The target is a CRM domain-containing protein from Bacilli.

Target sequence: MLTGKQKHYLRGLAQTTKPLFQLGKNGLSEAYFEQIEEAIEKRELIKINLLQTTEVTVDELANFLKQHDNRIEIAQKIGRTLVIYKASRKEKYQKISTIVTKLGR

Starting nanobody, numbered sequentially like the target: QVQLQESGGGLVQAGGSLRLSCAVSGSTSGISAYGWYRQAPGKQREFVASITSRGRTFYRDSVKGRFTISRDNAKNTVYLQMNSLKPEDTAVYYCNALVQSEEDPDGWDRYWGQGTQVTVSS

In silico complex, binder last:
């Protein structure tokens, strides 16, 4: 679970992060999760926009991701945008997580 | 705190059906979703099905059409109806709840039951 300091840092990064994924009419699936998991392993922080065409809420998207991967953390929920964080297991991608860990409790 | 107790596991022949129950007790306000997971010997625990507080359901692809998650809020019970069971469905099945954290509105506390064994014989 992210601390307030960790969230503050991640939210600052998110201000300049372009959305990598959108969620629309097709909704949630294992294939959708797999795409997100592959991307967040490399980027550690990604932004997802919910299109007007989806009936899925931000809370339901966040819940879905957490149910499929307990290591995914929610950095921000605002409007129709979700920002998620996951420390990469591959050392070459551990840039954001290096800082987040130092901000930990 | 939320407490979860699974029941309804057992031995069943392939093609058969089984209904798992998860009795939920304690503070149930703030529960955002329930889930069923399973773990076969020597394998990682894997997602099976979930149901959100709004009633939206999600299923692992290999169980779609065979398994149905549901809940009865009056009885504080979550169910997993398992039809057309296959030997590969053999596992310990766990009930799970995600509860909105009071310390972090963007986070959840996760609670697990103790599990119930399902064995599907060929």
């Amino acid at each position: 679970m992210l601390t307030g300091k960790q969230k503050h840092y991640l939210r600052g990064l998110a201000q300049t992060t372009k959305p990598l994924f959108q969620l629309g009419k097709n909704g949630l699936s294992e294939a959708y999760f797999e795409q997100i998991e592959e991307a967040i392993e490399k980027r550690e922080l990604i932004k997802i926009n919910l299109l007007q065409t989806t009936e899925v809420t931000v809370d339901e998207l966040a819940n879905f991701l957490k149910q499929h991967d307990n290591r995914i953390e929610i950095a921000q929920k605002i409007g129709r945008t979700l920002v998620i964080y996951k420390a990469s297991r591959k050392e070459k991608y551990q840039k954001i997580s290096t800082i987040v860990t130092k901000l930990g409790r | 705190q939320v407490q979860l107790q699974e029941s309804g596991g057992g031995l069943v022949q392939a093609g058969g059906s089984l209904r798992l129950s998860c009795a939920v007790s304690g503070s149930t306000s703030g529960i955002s979703a329930y889930g069923w997971y399973r773990q076969a010997p020597g394998k990682q625990r894997e997602f099976v099905a979930s149901i959100t507080s709004r009633g939206r359901t999600f299923y692992r692809d290999s169980v779609k059409g065979r398994f149905t998650i549901s809940r009865d809020n009056a009885k504080n019970t979550v169910y997993l109806q398992m039809n057309s069971l296959k030997p590969e469905d053999t596992a310990v099945y766990y009930c799970n709840a995600l509860v909105q954290s009071e310390e972090d509105p963007d986070g959840w506390d996760r609670y697990w039951g103790q599990g119930t064994q399902v064995t599907v014989s060929s």

Every structure here is computed, and every verdict on binding is a prediction drawn from a modeled interface, not a measurement.

The first trial makes the substitution R56L in the binder's CDR2, where R56 hydrogen-bonds to the backbone of target E55, rests against V56 and E60, and forms a salt bridge with E60. Is the variant predicted to bind worse?

No, better, and it becomes the working design. L56 still touches target E60, while binder R54 takes over the bond to E55. One arginine appears to be enough for this acidic patch.

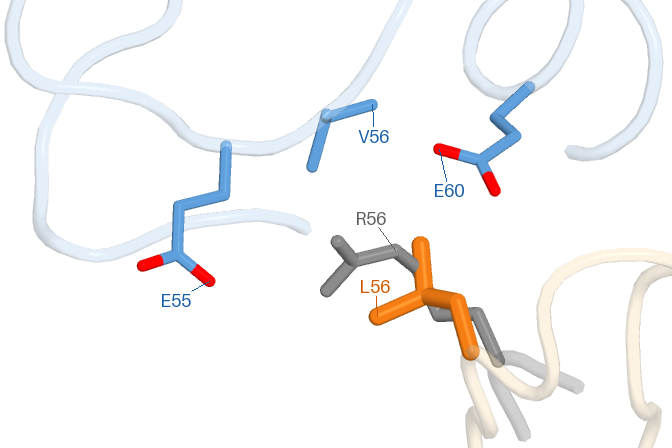
R56L beside target E55, V56 and E60, with the old side chain gray, the new one orange and target residues blue. The close-ups each come from a single predicted structure, whose polar contacts are dashed; the text counts only contacts that most of the models share.

R54T replaces that neighboring CDR2 arginine, which bonds to the backbone of target E55 and pairs with E60. Where does the prediction sort it: stronger binder, weaker binder or no change?

Weaker binder, by far. T54 hydrogen-bonds to target E60, but the salt bridge and backbone bond disappear, as does binder T52's bond to E60. Arginine's reach and charge probably both matter.

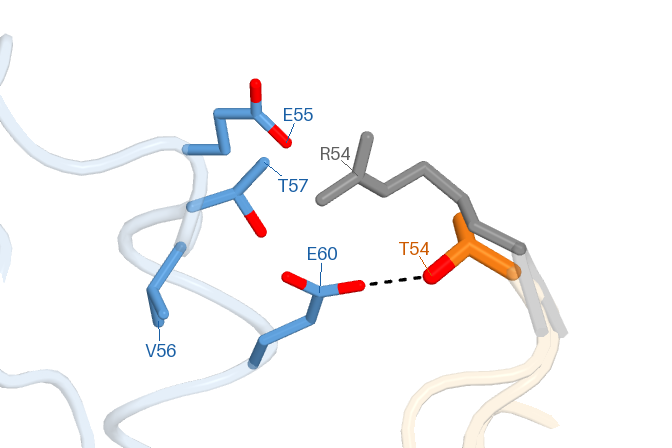
R54T with target E55, V56, T57 and E60.

In CDR3, D106 lies against target K7 and I74 and forms salt bridges with K7 and R11. Which direction does the predicted affinity move with D106W?

Steeply downward. W106 leans on target K7, R11 and K77 but cannot pair with their charges, which suggests that bulk is a poor replacement for an acid in this basic patch.

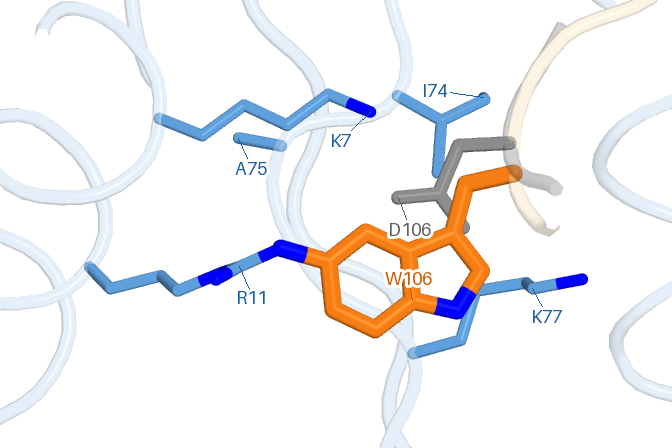
D106W among target K7, R11, I74, A75 and K77.

D106T puts a small polar side chain in place of the same aspartate, the partner of target K7 and R11. Is this variant expected to bind worse?

Yes, worse, so D106 stays. T106 hydrogen-bonds to both basic residues and touches target I74, A75 and Q76. Neutral hydrogen bonds seem unable to make up for the salt bridges.

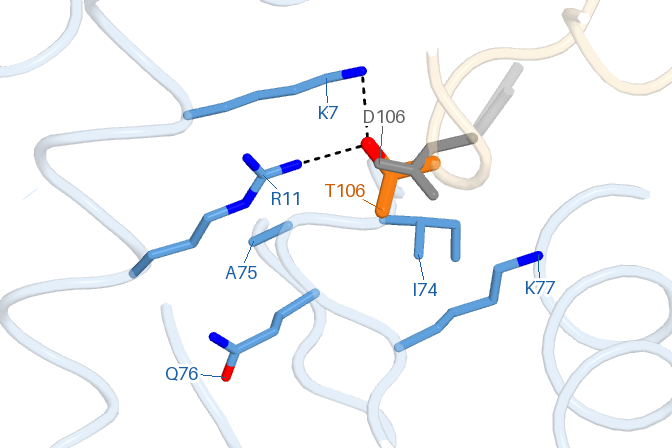
D106T with target K7, R11 and I74 through K77.

The CDR3 residue W108 lies across target A62, N63, K66 and I74. Does W108H count as a stronger predicted binder, a weaker one or no change?

A weaker one. H108 hydrogen-bonds to target N63 but gives up the broad packing. The smaller, more polar ring probably covers too little of the surface between the target's helix and strand.

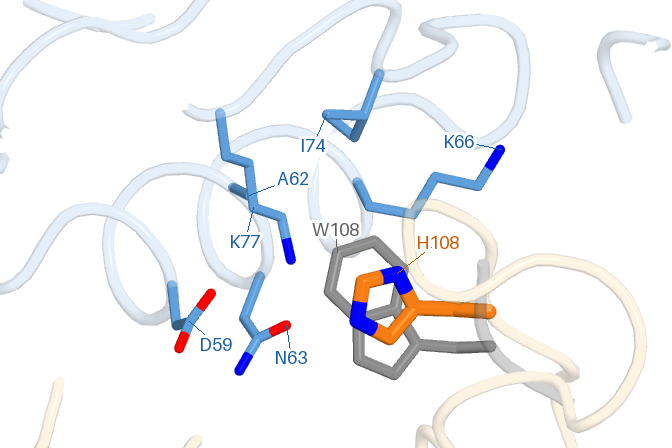
W108H near target A62, N63, K66 and I74.

In CDR1, S32 only grazes target N63. Which way does S32L shift the computed affinity?

Far downward. The variant cannot be placed reliably on the target, so there are no contacts to explain the result. One possibility is that this position lacks room for a larger side chain.

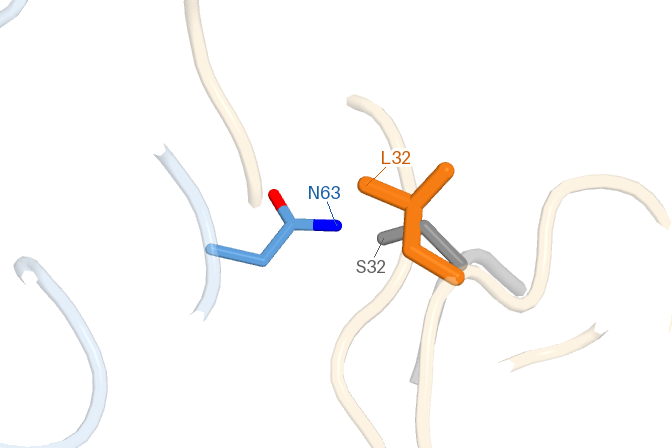
S32L beside target N63.

R54M offers a long, uncharged side chain where the CDR2 arginine holds the target's E55 backbone and E60 carboxylate. Will the modeled binding be worse?

Yes, much worse. The variant's placement is too uncertain to read contacts from. Taken with R54T, the result suggests that length without arginine's charged, hydrogen-bonding tip is insufficient.

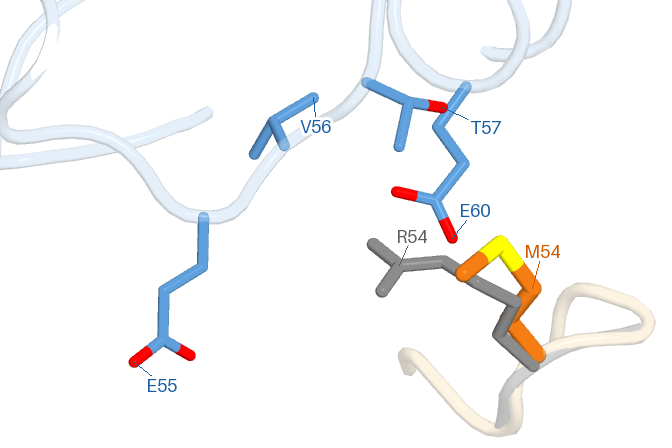
R54M laid onto the earlier design's pose, with target E55, V56, T57 and E60.

T52V exchanges a hydroxyl for a methyl group in CDR2, where T52 both touches and hydrogen-bonds to target E60. Is the prediction a stronger binder, a weaker binder or no change?

A weaker binder. V52 still touches target E60 but cannot hydrogen-bond to it, and binder L56 loses its contact there. Since valine and threonine are similar in size, the hydroxyl is probably what counts.

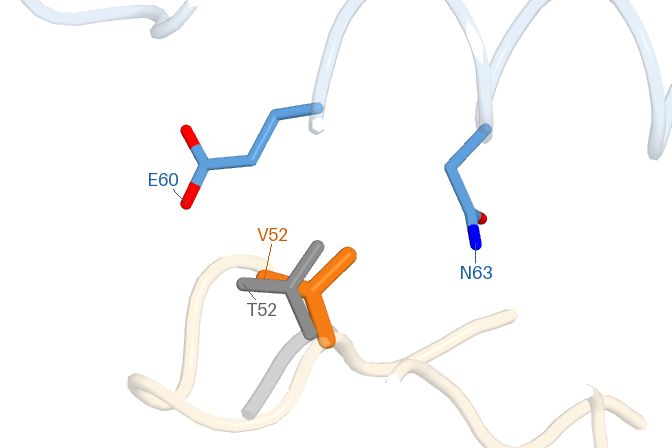
T52V with target E60 and N63.

Y34L removes a CDR1 aromatic ring that makes only marginal contact with target Q67. Where does the predicted affinity go?

It stays about level, and the working design keeps Y34. L34 has no lasting contact with the target, so neither side chain seems to contribute much.

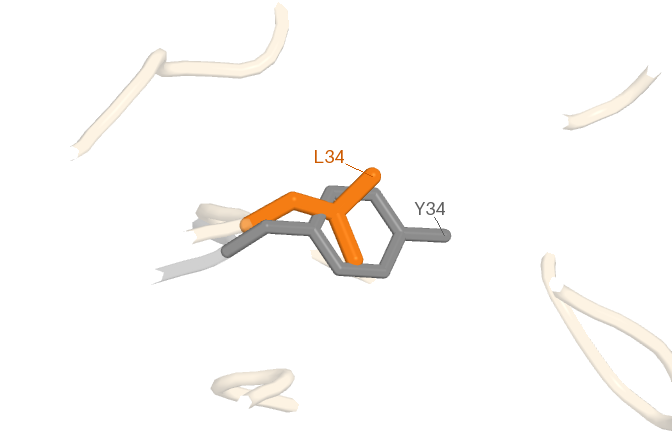
Y34L, with no target residue near enough to be drawn.

In CDR3, R110 hydrogen-bonds to target N70 and the backbone of K66. Is the R110V variant predicted to bind worse?

Yes, worse. V110 makes no consistent target contact, although binder R60 now touches target E30. Valine is probably too short to offer anything in exchange for the lost bonds.

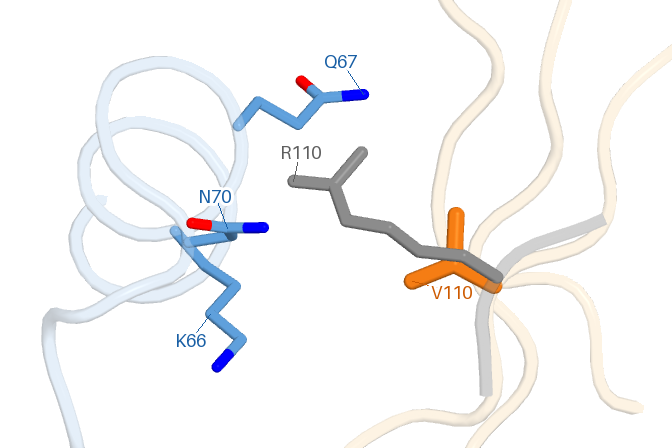
R110V near target K66, Q67 and N70.

R110F puts an aromatic ring in place of the same arginine and its bonds to target K66 and N70. In which bin does the modeled binding belong: stronger, weaker or unchanged?

Stronger, and R110F joins R56L in the working design. F110 rests against target K66, Q67 and N70, while binder W108 loses contact with K66. Reaching this surface apparently matters more than carrying a charge, and phenylalanine reaches where valine does not.

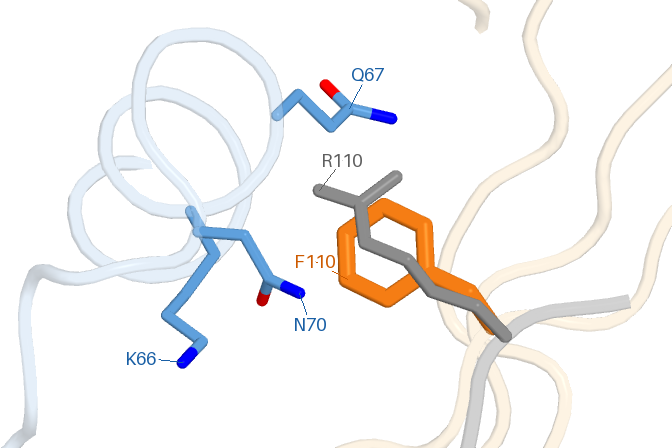
R110F with target K66, Q67 and N70.

This trial repeats D106T with F110 in place. Binder D106 now forms salt bridges with target K7, R11 and K77, and lies against K7 and I74. Which direction does the expected affinity move?

Downward again. T106 hydrogen-bonds to target K7 and R11 and touches I74 and Q76. A loss in both backgrounds strengthens the inference that this position needs its negative charge.

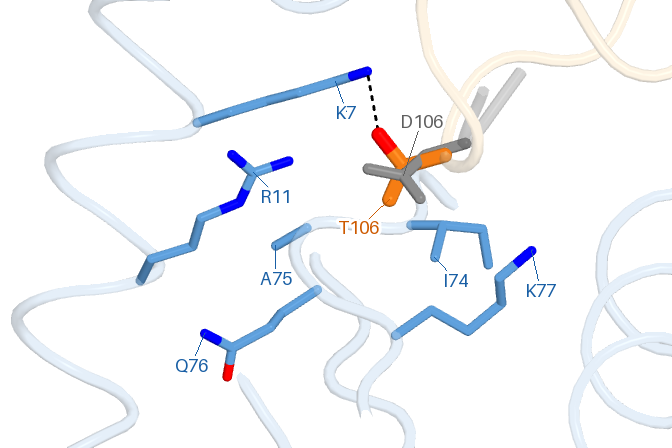
D106T among target K7, R11, I74, Q76 and K77.

R54H places an imidazole ring in CDR2, where arginine engages target E60 and the E55 backbone. Does the prediction show worse binding?

Yes, far worse, and no dependable bound arrangement emerges to show why. Histidine is shorter and mostly neutral, so, like threonine and methionine, it probably cannot reproduce arginine's interactions.

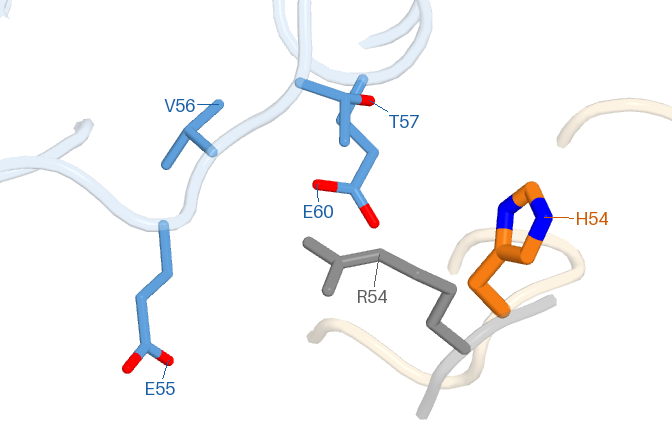
R54H beside target E55, V56, T57 and E60.

In the working design, CDR3's W108 sits against target A62 and N63. Does W108Y sort as a stronger predicted binder, a weaker one or no change?

A stronger one, and the substitution is carried forward. Y108 fits against target A62, K66, I74 and K77 and hydrogen-bonds to K77, while binder A33 gains contact with target N63. Tyrosine seems to supply the packing that histidine lacked, along with a well-placed hydroxyl.

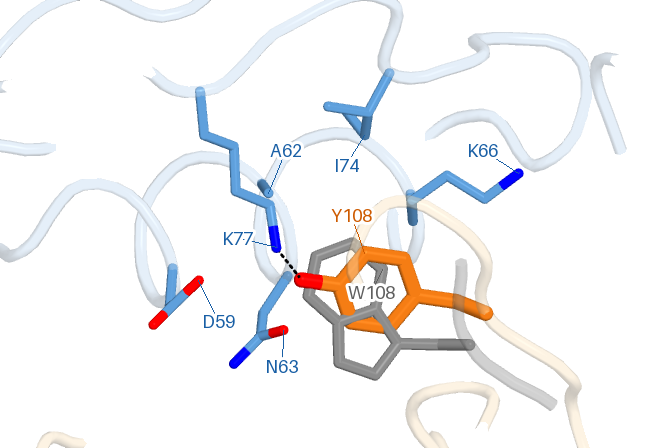
W108Y with target A62, N63, K66, I74 and K77.

S101D adds an acid to CDR3 at a serine that has no regular contact with the target. Which way does the modeled affinity move?

Essentially nowhere, so S101 is retained. D101 touches target M1 but gains no salt bridge, suggesting that extra negative charge does little without a well-placed partner.

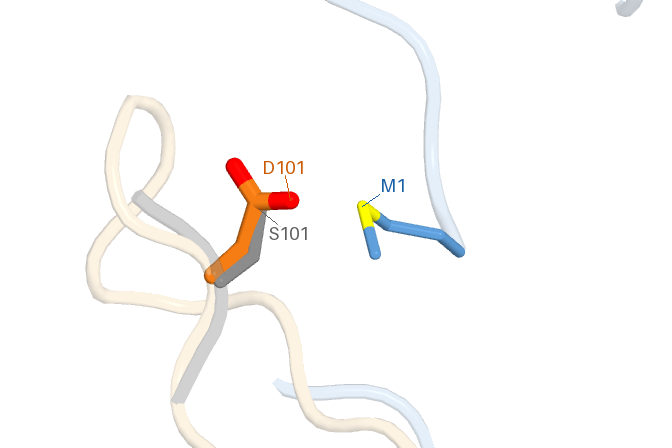
S101D beside target M1.

L56W enlarges the CDR2 leucine that rests on target E60. Is the variant expected to bind worse?

No, about equally well, and the working design keeps L56. W56 contacts only that same glutamate, so the larger ring appears to find no additional surface to use.

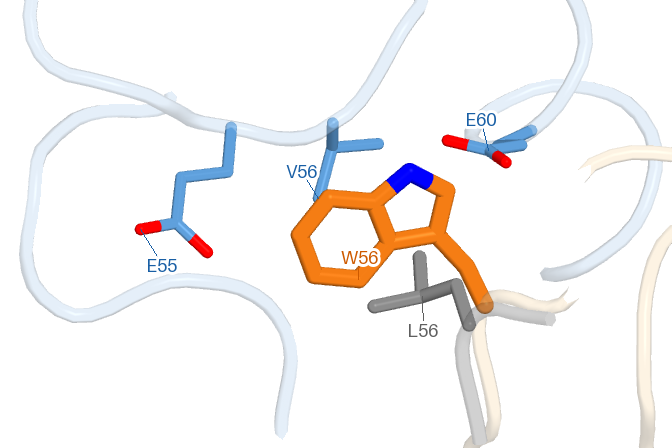
L56W near target E55, V56 and E60.

CDR1's S32 now hydrogen-bonds to target N63 through both its backbone and its side chain. Does S32Y make the predicted binding stronger, weaker or no different?

Much weaker. Y32 lies against target D59 and N63 without those bonds. Binder A33 also loses contact with N63, and binder P105 and Y108 lose a backbone bond and packing, respectively, with target K77. As may be true of leucine, the added bulk probably disturbs a close fit.

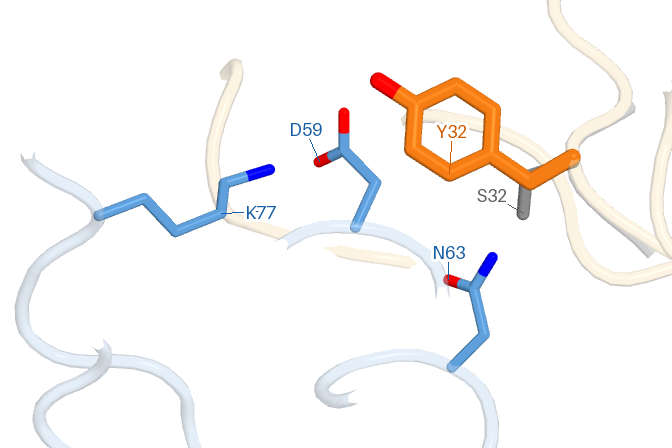
S32Y with target D59, N63 and K77.

The best design carries R56L, R110F and W108Y. Its interface is modeled with confidence, and it is predicted to bind far better than the starting nanobody.

Final sequence: QVQLQESGGGLVQAGGSLRLSCAVSGSTSGISAYGWYRQAPGKQREFVASITSRGLTFYRDSVKGRFTISRDNAKNTVYLQMNSLKPEDTAVYYCNALVQSEEDPDGYDFYWGQGTQVTVSS

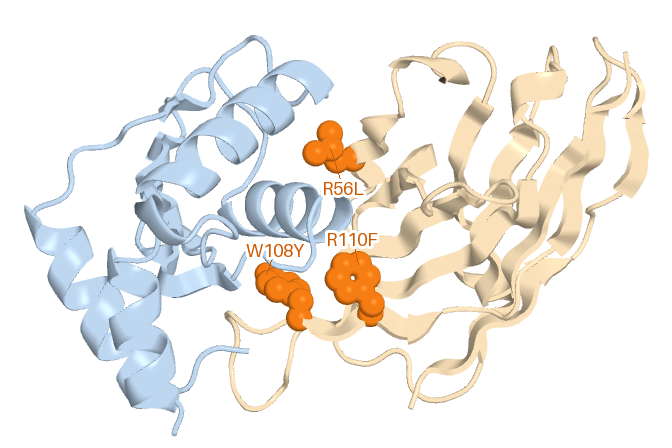
The whole final complex, with the target pale blue, the binder pale orange and the side chains changed by R56L, W108Y and R110F as orange spheres.

The predictions favor a binder that matches two oppositely charged patches on this target. Against target E55 and E60, they favor arginine at binder position 54, supported by threonine's hydroxyl at 52. Against target K7 and R11, they favor aspartate at 106. Along the target's helix and adjoining strand, they prefer aromatic side chains: tyrosine at 108, reaching from A62 to K77, and phenylalanine at 110, against K66, Q67 and N70. A small serine at 32 suits the close approach to target N63, and leucine suffices at 56. The binder's Y37, F47 and F58 also contact the target, but their preferences are untested.

The changes to avoid, by these predictions, are removing the charge at binder position 54 or 106, removing the hydroxyl at 52, adding bulk at 32, and shrinking to histidine at 108 or valine at 110. The substitutions tried at the peripheral positions 34 and 101 make little computed difference.